Side-chain changes in a nanobody against an XRE-family regulator

The target was a Sphaerotilaceae transcriptional regulator with an XRE-family HTH domain.

Target sequence: MTTRPQTPLKRGRPPGSTSFDPATAAAFGRVVRQARLEAGISQESLAYMAGVERSYFGRVERGQNQPTLYVILKVAAALGYEAGALVTLVEQAMVEDATSAE

Starting nanobody, numbered sequentially along the chain: EVQLVESGGGLVQPGGSLTLSCAASGFTISSYVMAWYRQAPGKKRELVAGIMLNGMTDYADSVKGRFTISRDNAKNSVYLQMNSLRAEDTAVYYCAARARITVEDLVPKLYWGQGTLVTVSS

In silico complex, binder last:
């Protein structure tokens, strides 16, 4: 582990604002979809509770979009999760996916 | 011991109204997602209405505008007001509770009541 500090990026327009991690997006979508189905909540209702359009939320569940922190917090509250618990499940799902790919 | 006890089912004519109640014991409903499901003969159990921890509600399309879910945390009870009842609303109605999932307990726990029969018939 290096202790050398990272060179700070220049501030202005964020150069990585379009960055997307397929593995994280896929894990989040899978965890949320499973939790939603277990709770018996429609995709439309959960999208409404999270304050997002249904089509956008559909893409999130399919792993095609990464949610903002605000969306994660709203989704967790609607599903009856502490936000940290939802994120923990996502992290676990990412570990499982990485192990299976080997 | 966690228990959910439904009441208020019975025979009612089409167009009539009925209120279902679900009394919870062994836990405090304010920490749970509460819901009503129903199962008609020969059909799968389906969600009818849910009320989330933040108080937002969700309804099956077939009951929107006719059914209202509510809760009373002081009485530790959940209700389903059913108006404009139709023959297709005939089913056994179940109260359900889903525990809030925390960092300390990631295992979902879902509790069911015994069910109460609603028959809509002339």
């Amino acid at each position: 582990m290096t202790t050398r500090p990272q060179t700070p990026l220049k501030r202005g327009r964020p150069p990585g604002s379009t960055s997307f991690d397929p593995a994280t997006a896929a894990a989040f979508g899978r965890v949320v979809r499973q939790a939603r189905l277990e709770a018996g909540i429609s995709q439309e209702s959960l999208a409404y509770m999270a304050g997002v359009e249904r089509s956008y939320f559909g893409r999130v569940e399919r792993g095609q979009n990464q949610p903002t922190l605000y969306v994660i917090l709203k989704v967790a509250a609607a599903l009856g999760y502490e936000a940290g618990a939802l994120v923990t499940l996502v992290e676990q799902a990412m570990v499982e996916d990485a192990t299976s790919a080997e | 011991e966690v228990q959910l006890v439904e009441s208020g089912g019975g025979l009612v004519q089409p167009g009539g109204s009925l209120t279902l109640s679900c009394a919870a014991s062994g836990f405090t409903i304010s920490s749970y997602v509460m819901a009503w499901y129903r199962q008609a003969p020969g059909k799968k159990r389906e969600l009818v209405a849910g009320i989330m921890l933040n108080g937002m509600t969700d309804y099956a399309d077939s009951v929107k505008g006719r059914f209202t879910i509510s809760r009373d945390n002081a009485k530790n009870s959940v209700y389903l007001q059913m108006n404009s009842l139709r023959a297709e609303d005939t089913a056994v109605y179940y109260c359900a509770a889903r525990a809030r999932i925390t960092v300390e307990d990631l295992v979902p726990k879902l509790y069911w009541g015994q069910g109460t029969l609603v028959t809509v018939s002339s």

Every structure and outcome described here was computed, and none was confirmed by experiment.

The first variant carried I101->P in the binder's CDR3. I101 lay against target Y81 and formed backbone-to-backbone hydrogen bonds with target G80 and E82. Set against the starting design, the variant was predicted to be about equivalent and was not kept. Proline retained the Y81 contact and the E82 bond but lost the G80 bond, as suited a residue with no amide hydrogen. A new contact between binder R100 and target Y81 may have compensated.

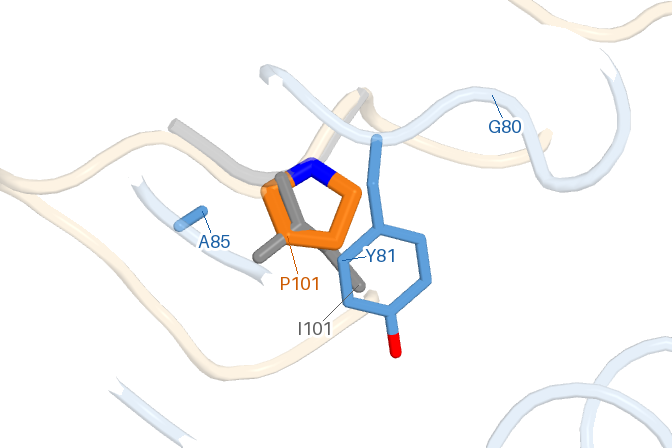
I101->P beside target G80, Y81 and A85, with the old side chain in gray, the new one in orange and target residues in blue. Each close-up shows one of several predicted models, with close polar atoms joined by dashes; the discussion ignores those that don't recur across predictions.

L106->F enlarged a CDR3 leucine that rested on target A85, T88 and L89. As a result, predicted affinity decreased, and leucine stayed. The complex could not be modelled reliably, so it remained a guess that the ring was too bulky for this helical surface.

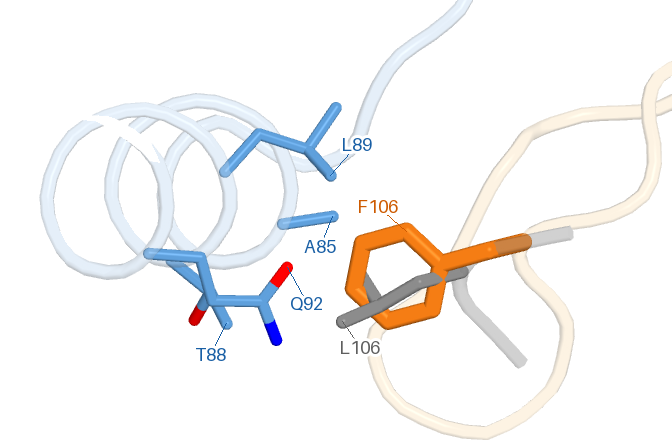
L106->F beside target A85, T88, L89 and Q92.

R98->N shortened a CDR3 arginine that had a salt bridge to target E38, contact with A39, and hydrogen bonds to Y81 and the backbones of A35 and L79. The predicted effect on binding was detrimental, and the variant was dropped. No dependable structure emerged, but asparagine probably could not span these partners.

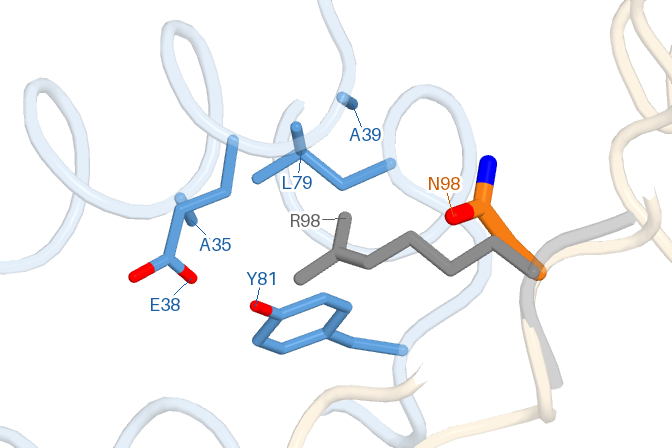
R98->N among target A35, E38, A39, L79 and Y81.

D58->Y replaced a CDR2 aspartate that hydrogen-bonded to target S45 and the backbone of target S42. This mutation was expected to raise affinity, and the variant became the running best. Tyrosine lay against target S45 and M49. Binder L47 gained contact with target I41, and binder R100 with target Y81, although binder R98 and L106 lost some contacts. Covering nonpolar surface with a ring seemed to be worth more than the polar bonds given up.

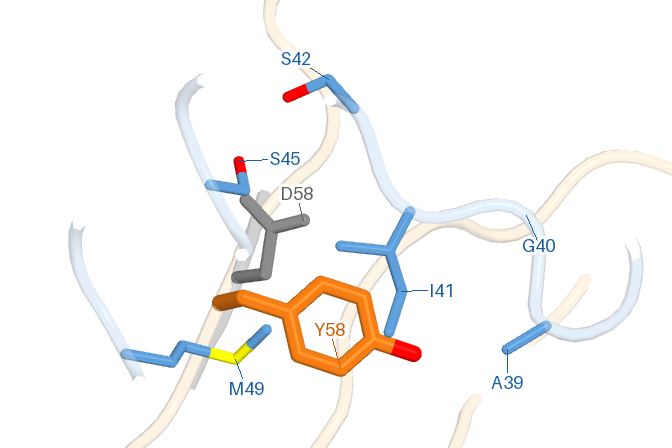
D58->Y near target I41, S42, S45 and M49.

R98->L put leucine in place of the binder arginine, which now hydrogen-bonded to the backbone of target L79. Compared with the running best, it was predicted to reduce affinity sharply and was discarded. The binder's placement was again uncertain. Since neither a polar nor a nonpolar shorter residue served, the site probably needed arginine's reach and its charged, hydrogen-bonding tip.

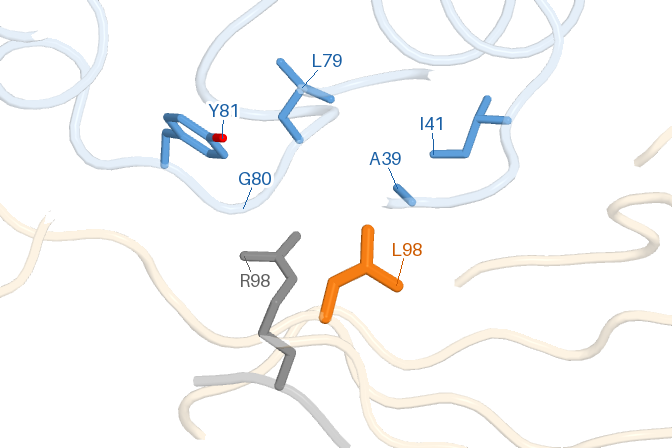
R98->L among target A39, I41, L79, G80 and Y81.

V103->P altered a CDR3 valine that touched target G84 and A85 and hydrogen-bonded through its backbone to target E82. Against the running best, the prediction was worse, so valine remained. There was no trustworthy model to inspect, but proline may have removed the backbone donor or bent the loop.

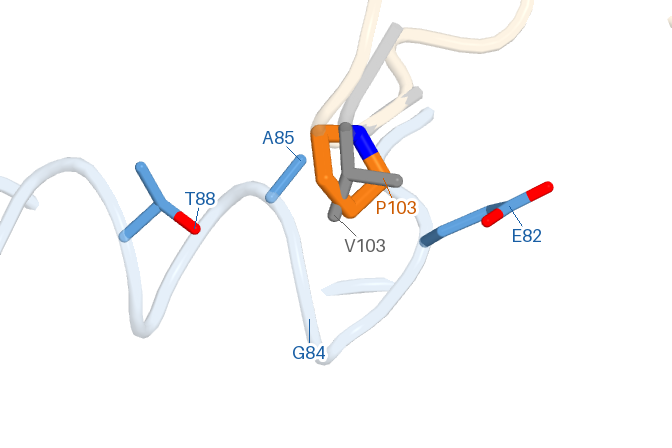
V103->P beside target E82, G84, A85 and T88.

I101->V trimmed one carbon from the binder residue that lay against target Y81 and paired with the backbones of G80 and E82. With this mutation, predicted affinity increased, and it joined Y58 in the running best. Valine kept all those interactions, while binder R98 regained target A39 and binder R100 left target Y81. The smaller branched side chain may have let the loop settle more comfortably.

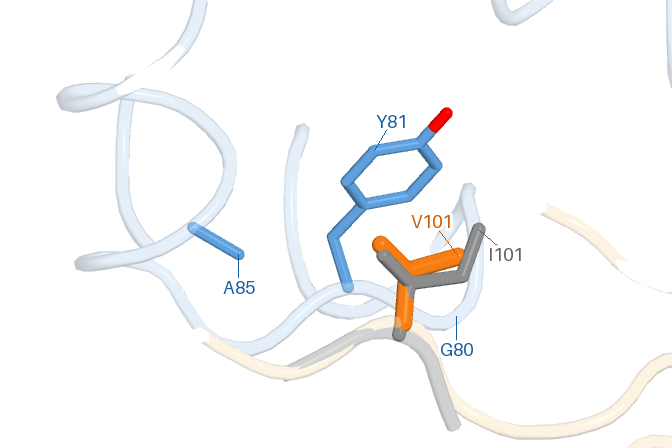
I101->V beside target G80, Y81 and A85.

P108->W introduced a large aromatic residue where a CDR3 proline only grazed target E38 and Y81. Its modelled effect on binding was unfavorable, and it was not kept. Tryptophan lay against target E38, A39 and Y81, so the contacts did not explain the loss. Proline may have been holding the loop in shape.

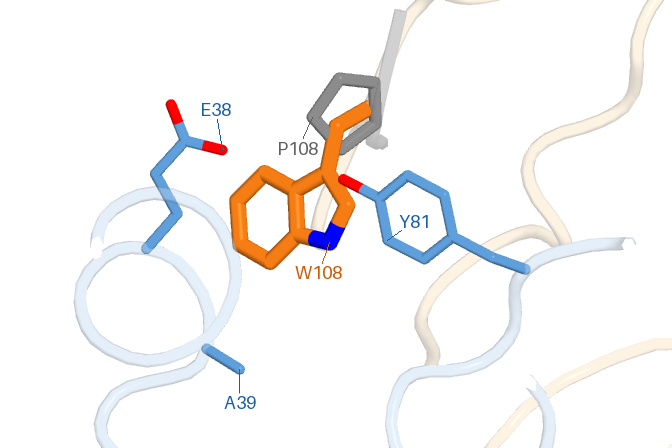
P108->W beside target E38, A39 and Y81.

P108->K placed a positive charge at the same binder position, at the edge of target E38 and Y81. It was expected to lower affinity, and proline stayed. Lysine did reach target E38 and form a salt bridge. Two very different replacements had thus added contacts and fared worse, which suggested that proline's backbone restraint mattered more.

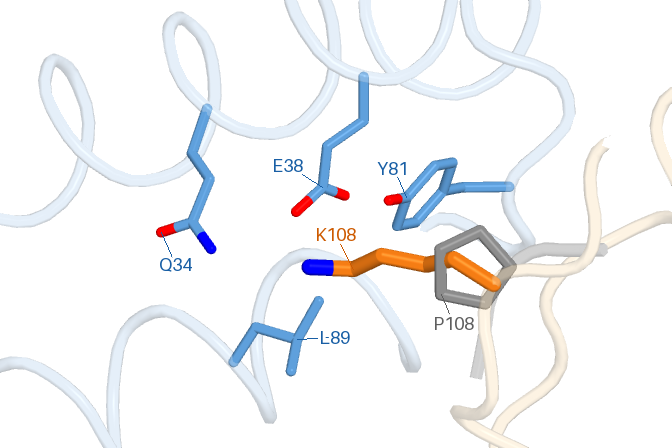
P108->K near target Q34, E38, Y81 and L89.

L53->P changed a CDR2 leucine that by then had no consistent contact with the target. Compared with the running best, it was predicted to roughly preserve affinity and was not adopted. Proline also stayed clear of the target, which probably explained the tolerance.

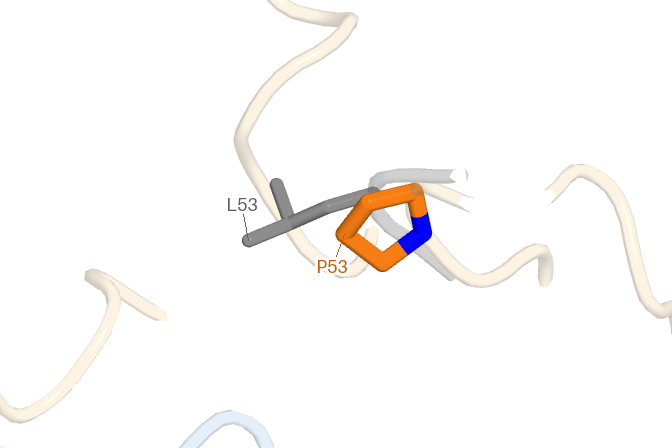
L53->P, with no target residue near enough to be drawn.

V33->I added one carbon to a CDR1 valine that just brushed target G80. The variant was predicted to be better than the running best and replaced it, carrying Y58 and V101 along. Isoleucine made fuller contact with target G80. Glycine leaves its backbone exposed, and the longer side chain probably filled a small gap over it.

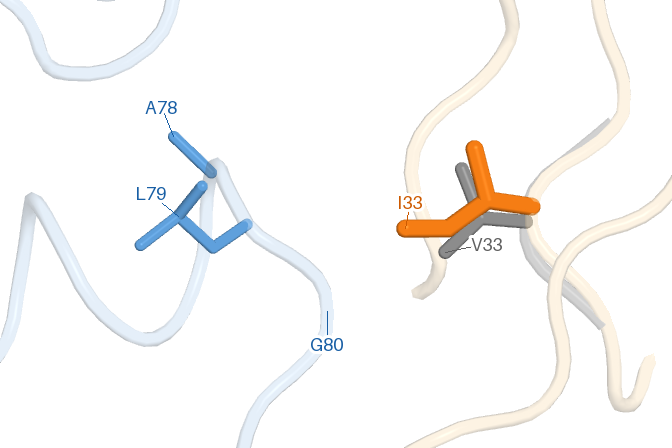
V33->I beside target A78, L79 and G80.

I29->V shortened a CDR1 isoleucine with no lasting target contact. Predicted affinity held about level, and the running best stood. Valine did not engage the target either. Binder M56 gained contact with target M49, and binder L106 with target T88, but these additions apparently counted for little.

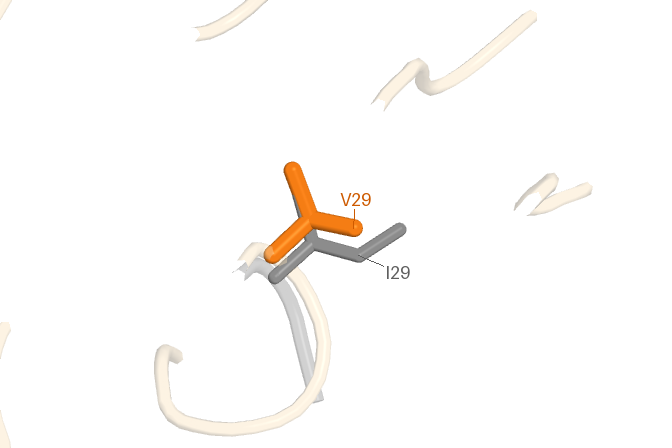
I29->V, with no target residue within drawing distance.

E104->S removed a negative charge in CDR3 that sat near the like charge of target E82. The computed effect on binding was about neutral, so glutamate remained. Serine had no regular partner on the target. Any repulsion it relieved was probably weak, perhaps because water screened the two charges.

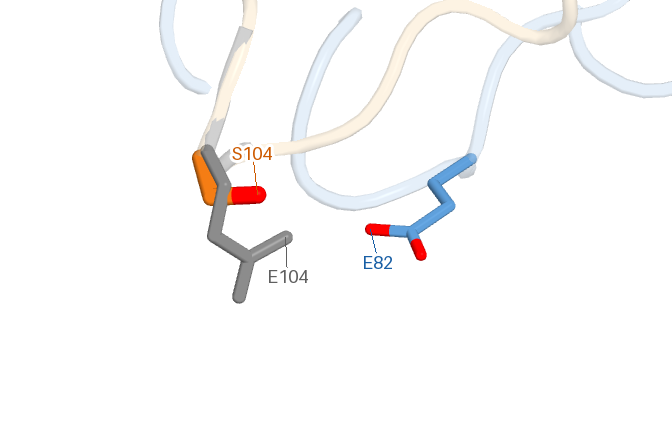
E104->S near target E82.

R100->S replaced a CDR3 arginine that lay along target E82. This mutation was expected to lower affinity and was set aside. Serine hydrogen-bonded to the backbone of target G80, and binder M56 reached target M49, but the contact with E82 was gone. A long, positive side chain seemed better suited to that acidic neighbor, even though no salt bridge had been modelled.

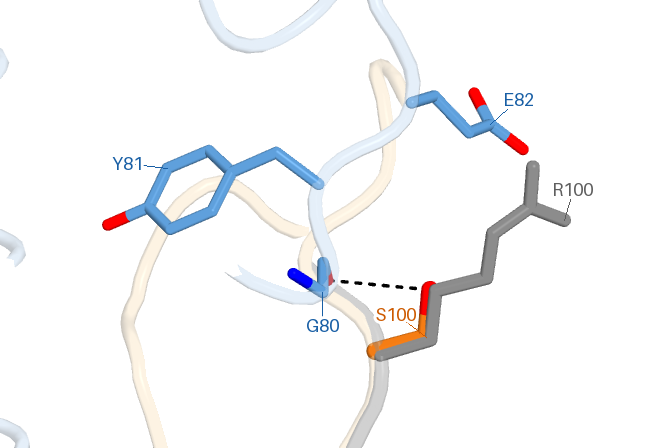
R100->S beside target G80, Y81 and E82.

V101->P changed the binder valine that touched target Y81 and paired with the backbones of G80 and E82. Relative to the running best, it was predicted to reduce affinity greatly, and valine stayed. As in the first variant, proline kept Y81 and E82 and lost the G80 bond, but this time the binder shifted on the target. Binder M52, Y58 and R98 lost contact with target A78, Y48 and A39, respectively, while binder R100 gained target Y81 and binder L106 gained target T88. Because proline had been tolerated earlier, the missing bond alone could not explain the result. The intervening mutations may have produced a fit that depended more on that bond.

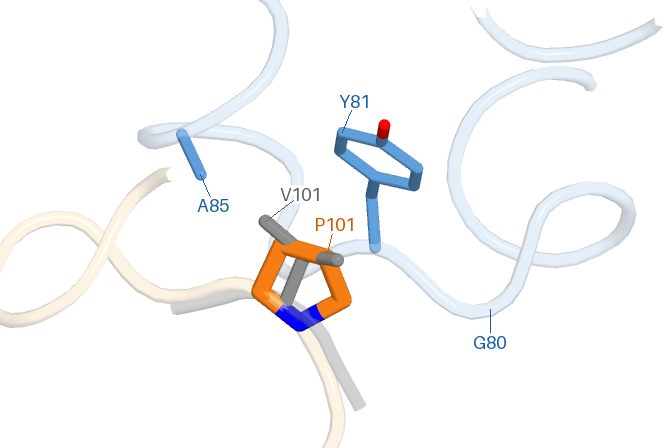
V101->P beside target G80, Y81 and A85.

A99->G removed the methyl group of a CDR3 alanine that only skimmed target G80. Against the running best, the prediction was about equivalent, and alanine was retained. Glycine made the same marginal contact, so the methyl group seemed to contribute little.

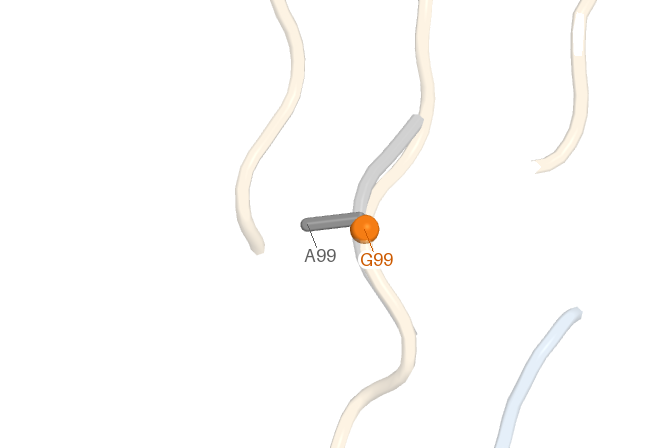
A99->G, with no target residue close enough to be shown.

The best design overall combined V33->I, D58->Y and I101->V. It was predicted to bind far better than the starting nanobody, although its interface was modelled with only moderate confidence.

Final nanobody: EVQLVESGGGLVQPGGSLTLSCAASGFTISSYIMAWYRQAPGKKRELVAGIMLNGMTYYADSVKGRFTISRDNAKNSVYLQMNSLRAEDTAVYYCAARARVTVEDLVPKLYWGQGTLVTVSS

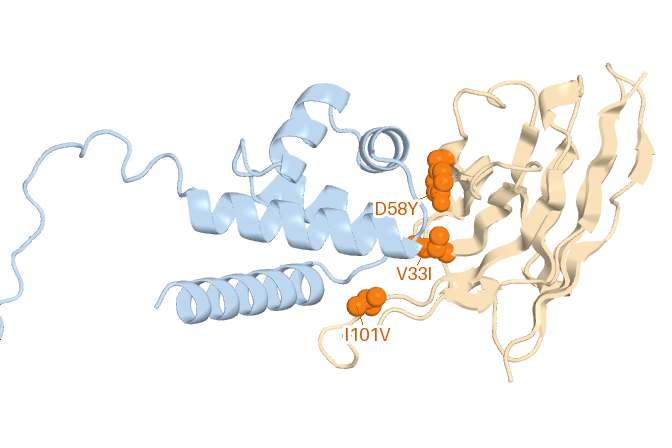
The whole final complex, with the target in pale blue, the binder in pale orange and the mutated side chains I33, Y58 and V101 as orange spheres.

The predictions favored a binder whose CDR3 followed the target loop from G80 to E82, with backbone hydrogen bonds from binder positions 101 and 103. Valine did best among the residues tried at both. Around them, the binder did best with arginine at 98 reaching the backbone of target L79, arginine at 100 beside target E82, leucine at 106 against target A85 and L89, and proline at 108. Outside CDR3, the gains came with fuller nonpolar contact: tyrosine at binder position 58 against target Y48 and M49, and isoleucine at 33 over target G80.

The predictions disfavored shortening either binder arginine, enlarging L106 to phenylalanine, trading P108 for extra contacts, and placing proline at 103 or, in the improved design, at 101. The mutations tried at binder positions 29, 53, 99 and 104, which made little or no contact with the target, left predicted affinity much as it was.